# Fitting a nanobody to a CobW C-terminal domain

How can one binder suit a surface where oily side chains lie among charges of both signs? It must cover nonpolar atoms without leaving buried charges unpartnered. That is the problem posed by this site, largely strands and loops, on the CobW C-terminal domain-containing protein of Paenibacillus selenitireducens.

Target: MSHRTVRLSSNPVLERNPVRSEPSVIPSHTRLRTLCLPCPSNGSITRVQVEHFIMQWSNQLIRAKGDIKFAAHQETQLMQFAGKRIYWEKTRADTDDSYIVLIGLDMDIDLIKQSWARLLPSP

Starting nanobody: EVQLVESGGGLVQTGDSLRLSCAASGSGGDIEIWAWFRQAPGKQRELVARVLNDGETKYADFAKVRFTISRDTAKQTVYLQMSSLRPEDTAVYYCAVTYLADRYWGQGTQVTVSS

Modelled complex:
Amino acid sequence: MSHRTVRLSSNPVLERNPVRSEPSVIPSHTRLRTLCLPCPSNGSITRVQVEHFIMQWSNQLIRAKGDIKFAAHQETQLMQFAGKRIYWEKTRADTDDSYIVLIGLDMDIDLIKQSWARLLPSP
Amino acid sequence: EVQLVESGGGLVQTGDSLRLSCAASGSGGDIEIWAWFRQAPGKQRELVARVLNDGETKYADFAKVRFTISRDTAKQTVYLQMSSLRPEDTAVYYCAVTYLADRYWGQGTQVTVSS
Repeated sequence: MSHRTVRLSSNPVLERNPVRSEPSVIPSHTRLRTLCLPCPSNGSITRVQVEHFIMQWSNQLIRAKGDIKFAAHQETQLMQFAGKRIYWEKTRADTDDSYIVLIGLDMDIDLIKQSWARLLPSP
Repeated sequence: EVQLVESGGGLVQTGDSLRLSCAASGSGGDIEIWAWFRQAPGKQRELVARVLNDGETKYADFAKVRFTISRDTAKQTVYLQMSSLRPEDTAVYYCAVTYLADRYWGQGTQVTVSS
């Protein structure tokens, strides 16, 4: 079980580039995009489902974060995704509203939403 | 850094209406979630209502009929219209936003409903 004590990589490939004063050659049309995905309030989604979902889309994500309520033991945990790794932290944050915020460039919003919807139990 | 300023609280009578406002500044882009919470003395803070950037709303059961959350994106402002106020609605009301996955809180505005 190597995934819960994930080594935190805080140093991606170090490219020491001086601050460039040249104009940007990349249009700013590809700014950061965000997507909020509500979780079931009854806590029916599982930690494994969240992990599989995040990793499925990890190539489109820079960061993700959410306080997620789990039905098992009425427990809320903070999920964070950064540096291609998922971190979990037990929290006492009171939440009547569970969600995950995804942050990335060029995210396929519709496909991500569809993939998320397929994880959720039917009403 | 996102900064939030609530306004519109006060002392009102049972049955009155009141509109809370919360203005956000310092975000460089769209705020993902706008929310109102409240905390009565001796109680835990609870969600009243929230609205997502796409317009989807959620209300606490006590708020579903009597309260309406709305926003003005041009002003970066969220509102809570409260109608038919009751003494049990007495609380400090907090604005909260989520921006780039981080939660920011206002200082709160007091709402007091007398009989």

All structures and binding outcomes here are computed, and none has been checked by experiment. Numbering is sequential along each chain and follows no antibody scheme. Every mutation is made in the binder, on the best design so far, called the template.

## 1. What do L52->F and A101->L do?

Prediction: A large gain in predicted binding. In CDR2, F52 keeps leucine's contacts with target C36 and P38 and adds Y99. In CDR3, alanine touches target K65 and V101, while L101 also reaches R63 and I103 and forms a backbone hydrogen bond to K65. Fuller nonpolar coverage probably helps, though the pose shifts and neither mutation is isolated. Both enter the template.

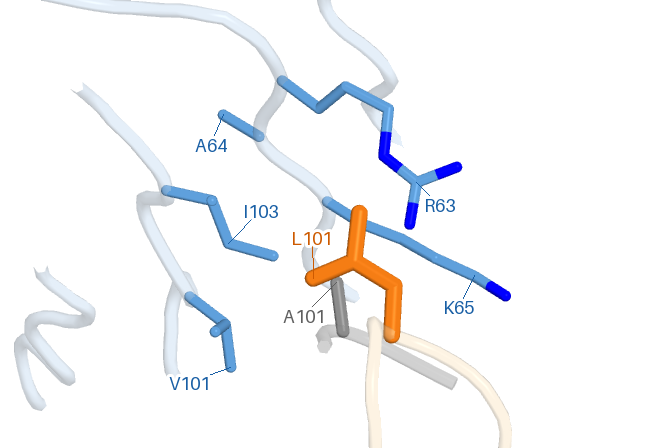
A101->L beside target R63, K65, V101 and I103, with the old side chain gray, the new orange and the target blue. The close-ups each come from a single predicted structure, whose polar contacts are dashed; only those that persist from model to model count as bonds in the text.

## 2. What follows from N53->Q and L101->A?

Prediction: This mutant is a poorer predicted binder. Position 53 only grazes the target either way, whereas A101 gives up target R63, I103 and the hydrogen bond to K65 as the pose shifts. Lost packing is the likelier cause. The template stays.

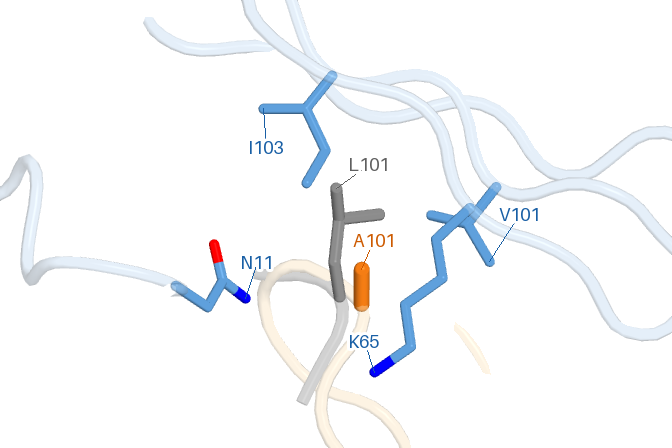
L101->A near target K65, V101 and I103, with the old binder laid onto the new pose.

## 3. How do N53->S and E56->M fare?

Prediction: The pair is predicted to be strongly deleterious and is dropped. In the template, N53 skims target T34 and C36, and E56 rests against target P38. The mutant cannot be placed reliably, so contacts offer no explanation.

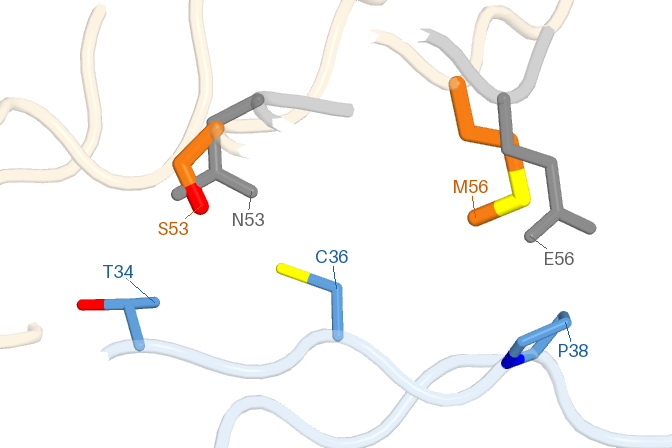
N53->S and E56->M with target T34, C36 and P38.

## 4. What about R50->L and L100->P?

Prediction: A large predicted loss, with no dependable pose. Leucine cannot reproduce R50's salt bridge to target D97. Proline replaces a leucine that hardly reaches target I103, but it may distort CDR3. Either could be responsible, and neither is kept.

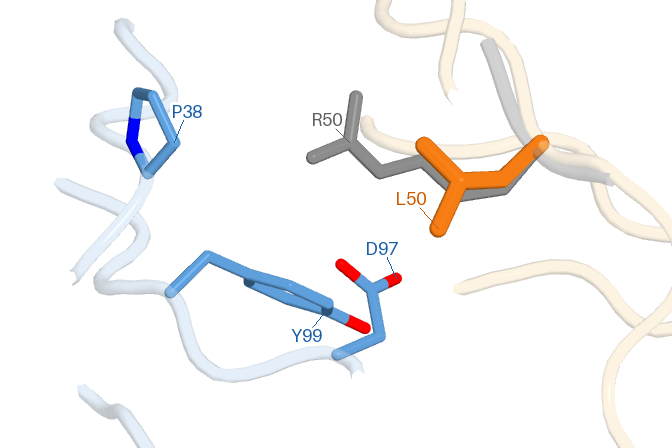
R50->L near target P38, D97 and Y99, with the mutant laid onto the template's pose.

## 5. What happens with R50->K and F52->W?

Prediction: Predicted binding is much weaker, so the template stands. K50 pairs with target D96 and D97 but lacks arginine's packing against D97. W52 leaves target C36 and P38, lying against D97 and Y99, and binder D54 loses its salt bridge to target K113. The larger ring may be what shifts the pose.

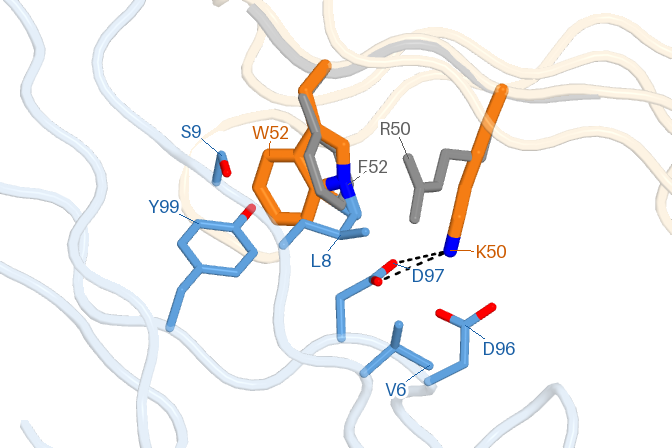
R50->K and F52->W near target D96, D97 and Y99, with the old binder laid onto the new pose.

## 6. Do E56->D and L101->I matter?

Prediction: They bring a predicted loss and are discarded. The shorter D56 scarcely reaches target P38. I101 covers leucine's patch, plus target A64, but lacks the backbone hydrogen bond to K65. Branching next to the backbone may hinder that bond.

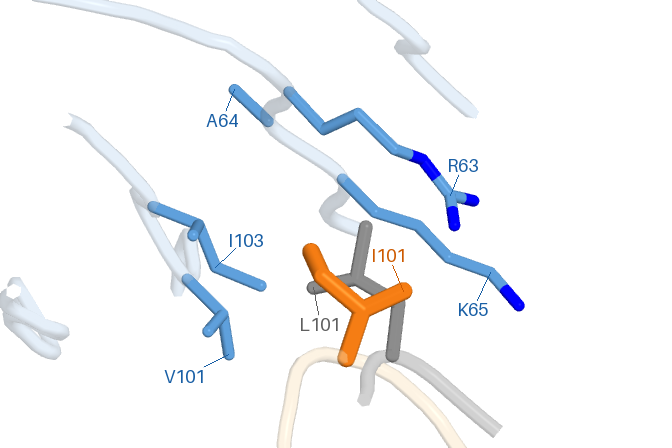
L101->I among target R63, A64, K65, V101 and I103.

## 7. Where do D54->Q and L101->A lead?

Prediction: To a poorer predicted binder, leaving the template unchanged. Q54 trades the salt bridge with target K113 for contact with L35 and a hydrogen bond to the T34 backbone. A101 retains only target K65. Lost charge pairing and lost coverage may both contribute.

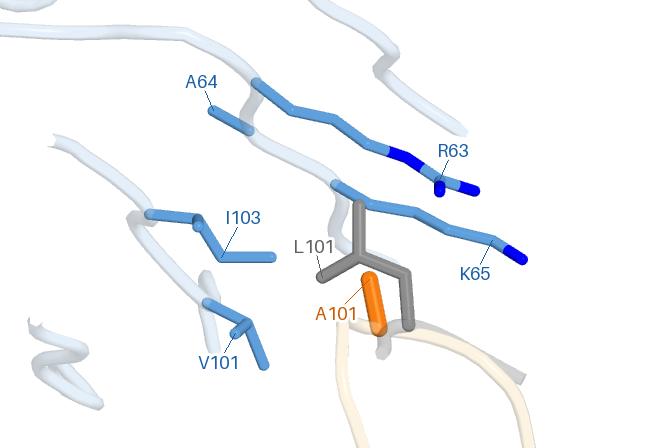
L101->A facing target R63, K65, V101 and I103.

## 8. What comes of F52->D and K58->H?

Prediction: Predicted binding is far weaker, and both are dropped. D52 brushes target C36 and abandons P38 and Y99, a patch that probably offers a carboxylate little in return for shedding water. H58 loses lysine's salt bridge to target D97 and hydrogen bond to the D96 backbone. The pose also moves.

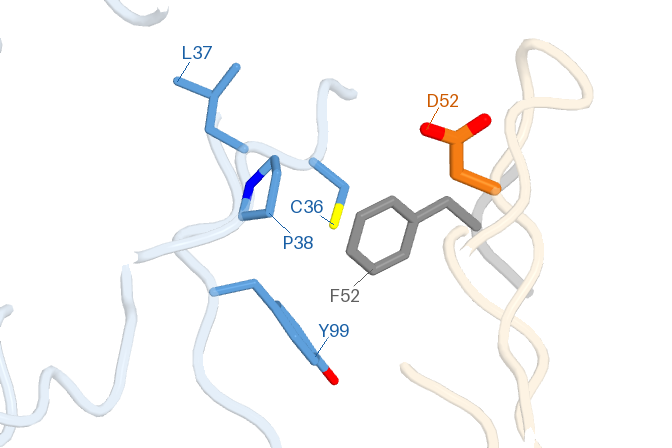
F52->D beside target C36, L37, P38 and Y99.

## 9. How do G29->L and T98->N compare with the template?

Prediction: The mutant is a better predicted binder. N98 hydrogen-bonds to target Y99, which threonine only grazes, while binder R103 gives up its own bond to that tyrosine. Position 29 makes no lasting contact before or after. This points to N98, though an indirect effect of L29 remains possible. Both are carried forward.

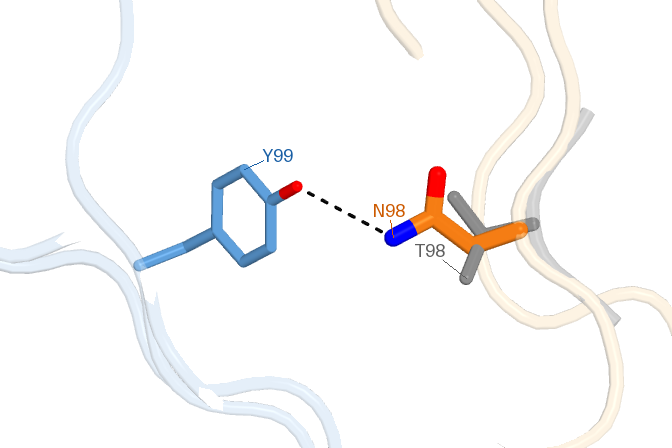
T98->N next to target Y99.

## 10. What does L100->D do?

Prediction: It is predicted to be beneficial. Leucine merely skims target R63 and I103, whereas aspartate forms a salt bridge with R63. An underused nonpolar side chain becomes a charge partner, which plausibly explains the gain. D100 joins the template.

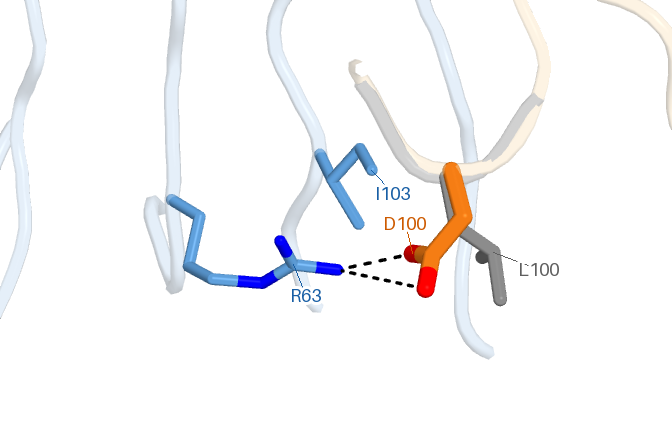
L100->D with target R63 and I103.

## 11. What follows from F52->V and R103->K?

Prediction: A large predicted loss, so neither is kept. F52 spans target C36, L37, P38 and Y99, but valine reaches only C36. Binder position 103 has marginal contact with target Y99 either way, making the missing ring the likelier cause.

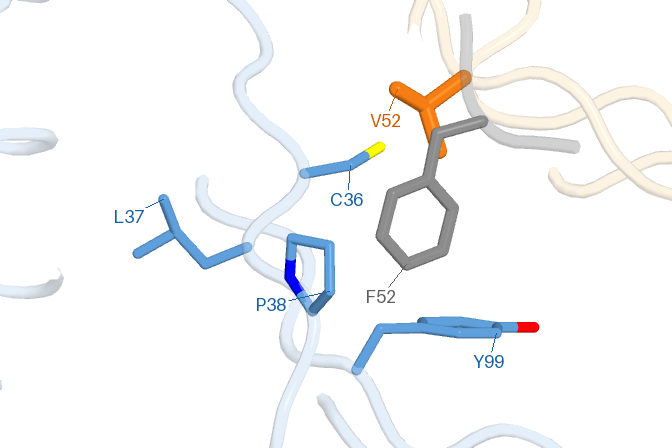
F52->V beside target C36, L37, P38 and Y99.

## 12. How does D100->Y fare?

Prediction: Predicted binding is weaker. Tyrosine leans on target I103 but forfeits the salt bridge to R63. Like leucine before it, it suggests that charge pairing is worth more than bulk here. D100 stays.

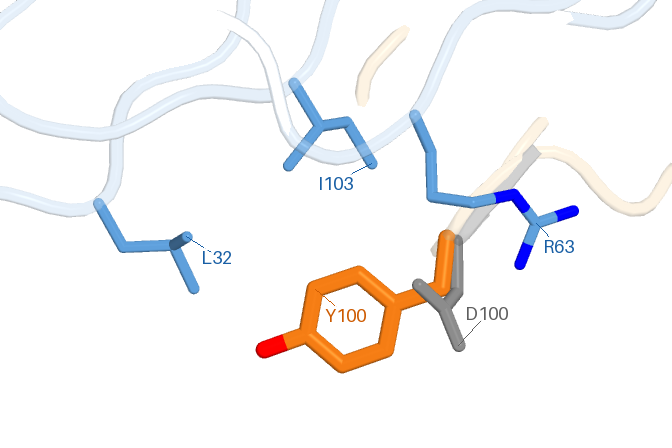
D100->Y near target L32, R63 and I103.

## 13. What about R50->L and D102->E?

Prediction: This is a far poorer predicted binder, with no trustworthy pose, and it is set aside. In the template, R50 pairs with target D97 and D102 with target K65. Glutamate preserves its position's charge and leucine does not. Both mutants carrying L50 lack a reliable pose, which implicates it without isolating it.

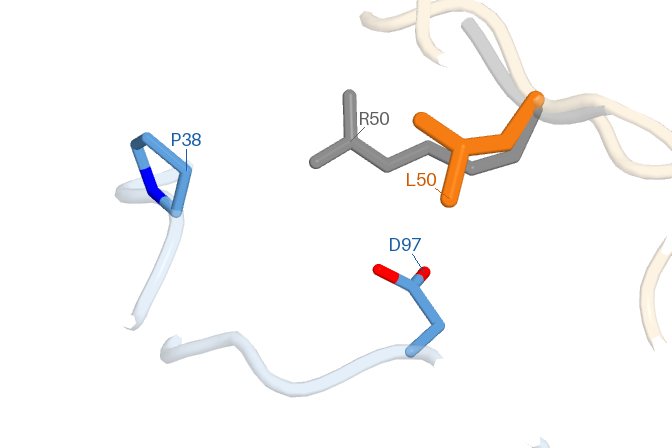
R50->L near target P38 and D97, with the mutant laid onto the template's pose.

## 14. What happens with E56->D and L101->Y?

Prediction: They are predicted to be strongly deleterious, and the template holds. D56 again withdraws from target P38. Y101 adds hydrogen bonds to the backbone of target A64 and K65 but loses V101. The ring may fit less well than leucine, though the contacts do not clearly explain so large a loss.

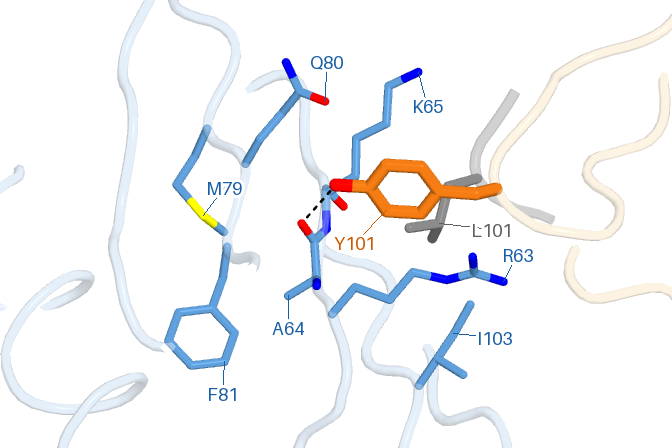
L101->Y among target R63, A64, K65, F81 and I103.

## 15. Does I33->L matter?

Prediction: It is predicted to be neutral. Both isomers lie against target Y99, so this CDR1 position seems tolerant of either shape. The template keeps I33.

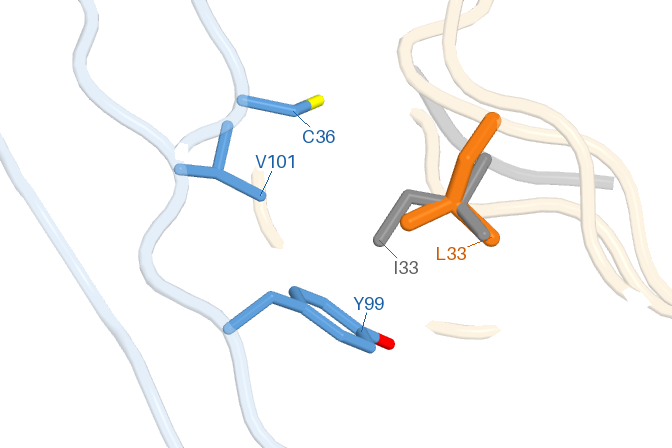
I33->L with target C36, Y99 and V101.

## 16. Where do E32->D and L101->M lead?

Prediction: To weaker predicted binding, so neither is adopted. D32 holds target T34 but no longer reaches V101. M101 preserves leucine's contacts, including the backbone hydrogen bond, in a shifted pose. The cost may come from aspartate's shorter reach or methionine's greater flexibility.

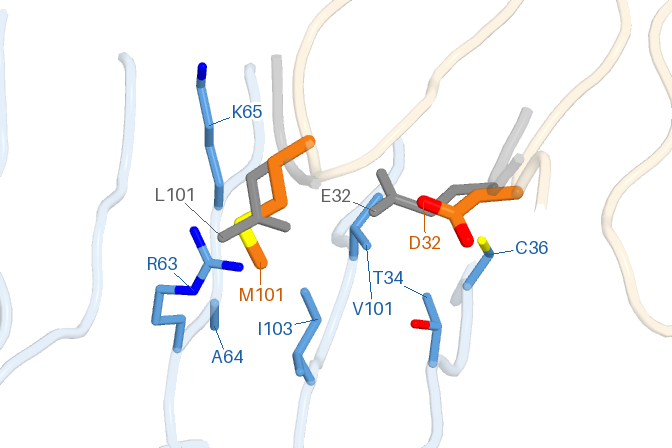
E32->D and L101->M near target T34, R63, K65, V101 and I103.

## 17. What comes of D54->F?

Prediction: A large predicted loss, and D54 stays. Phenylalanine gives up the salt bridge to target K113 and settles on C36 and P38. The pose shifts, and binder F52 loses target C36, suggesting that the two rings compete for one patch.

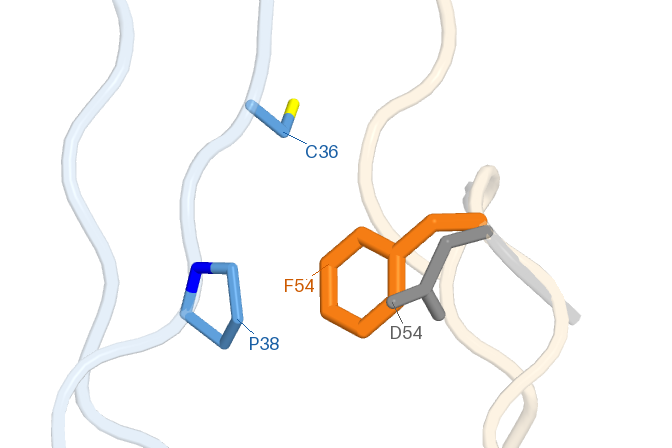
D54->F beside target C36 and P38, with the old binder laid onto the new pose.

## What does this target want?

The best design is mutant 10, which carries G29->L, L52->F, T98->N, L100->D and A101->L. It is a far better predicted binder than the start, with a confidently modelled interface.

Final nanobody: EVQLVESGGGLVQTGDSLRLSCAASGSGLDIEIWAWFRQAPGKQRELVARVFNDGETKYADFAKVRFTISRDTAKQTVYLQMSSLRPEDTAVYYCAVNYDLDRYWGQGTQVTVSS

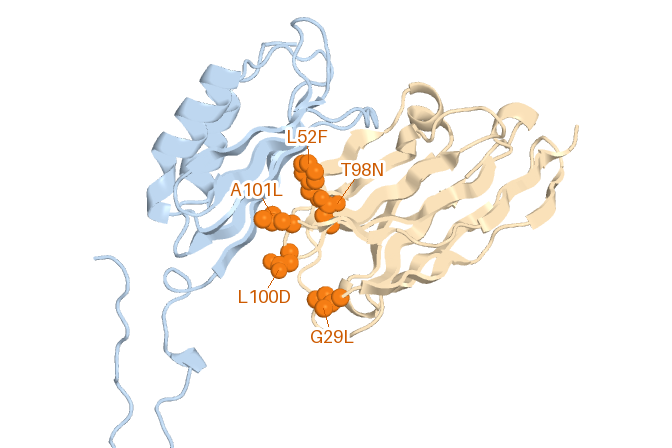
The final complex, with the target pale blue, the binder pale orange and side chains that differ from the start as orange spheres.

The predictions favor two nonpolar anchors: phenylalanine at binder position 52, over target C36, L37, P38 and Y99, and leucine at 101, across target R63, A64, K65, V101 and I103. Both preferences are inferred from paired mutations.

Around these anchors, they favor complementary charges. Single mutations support D100 opposite target R63 and D54 opposite target K113. Less direct evidence supports R50 and K58 by target D97, D102 by target K65, a hydrogen bond from N98 to target Y99, and the reach of E56 toward target P38.

They disfavor shrinking, charging or enlarging the side chain at 52, replacing leucine at 101 even with similar residues, and trading salt bridges for nonpolar bulk.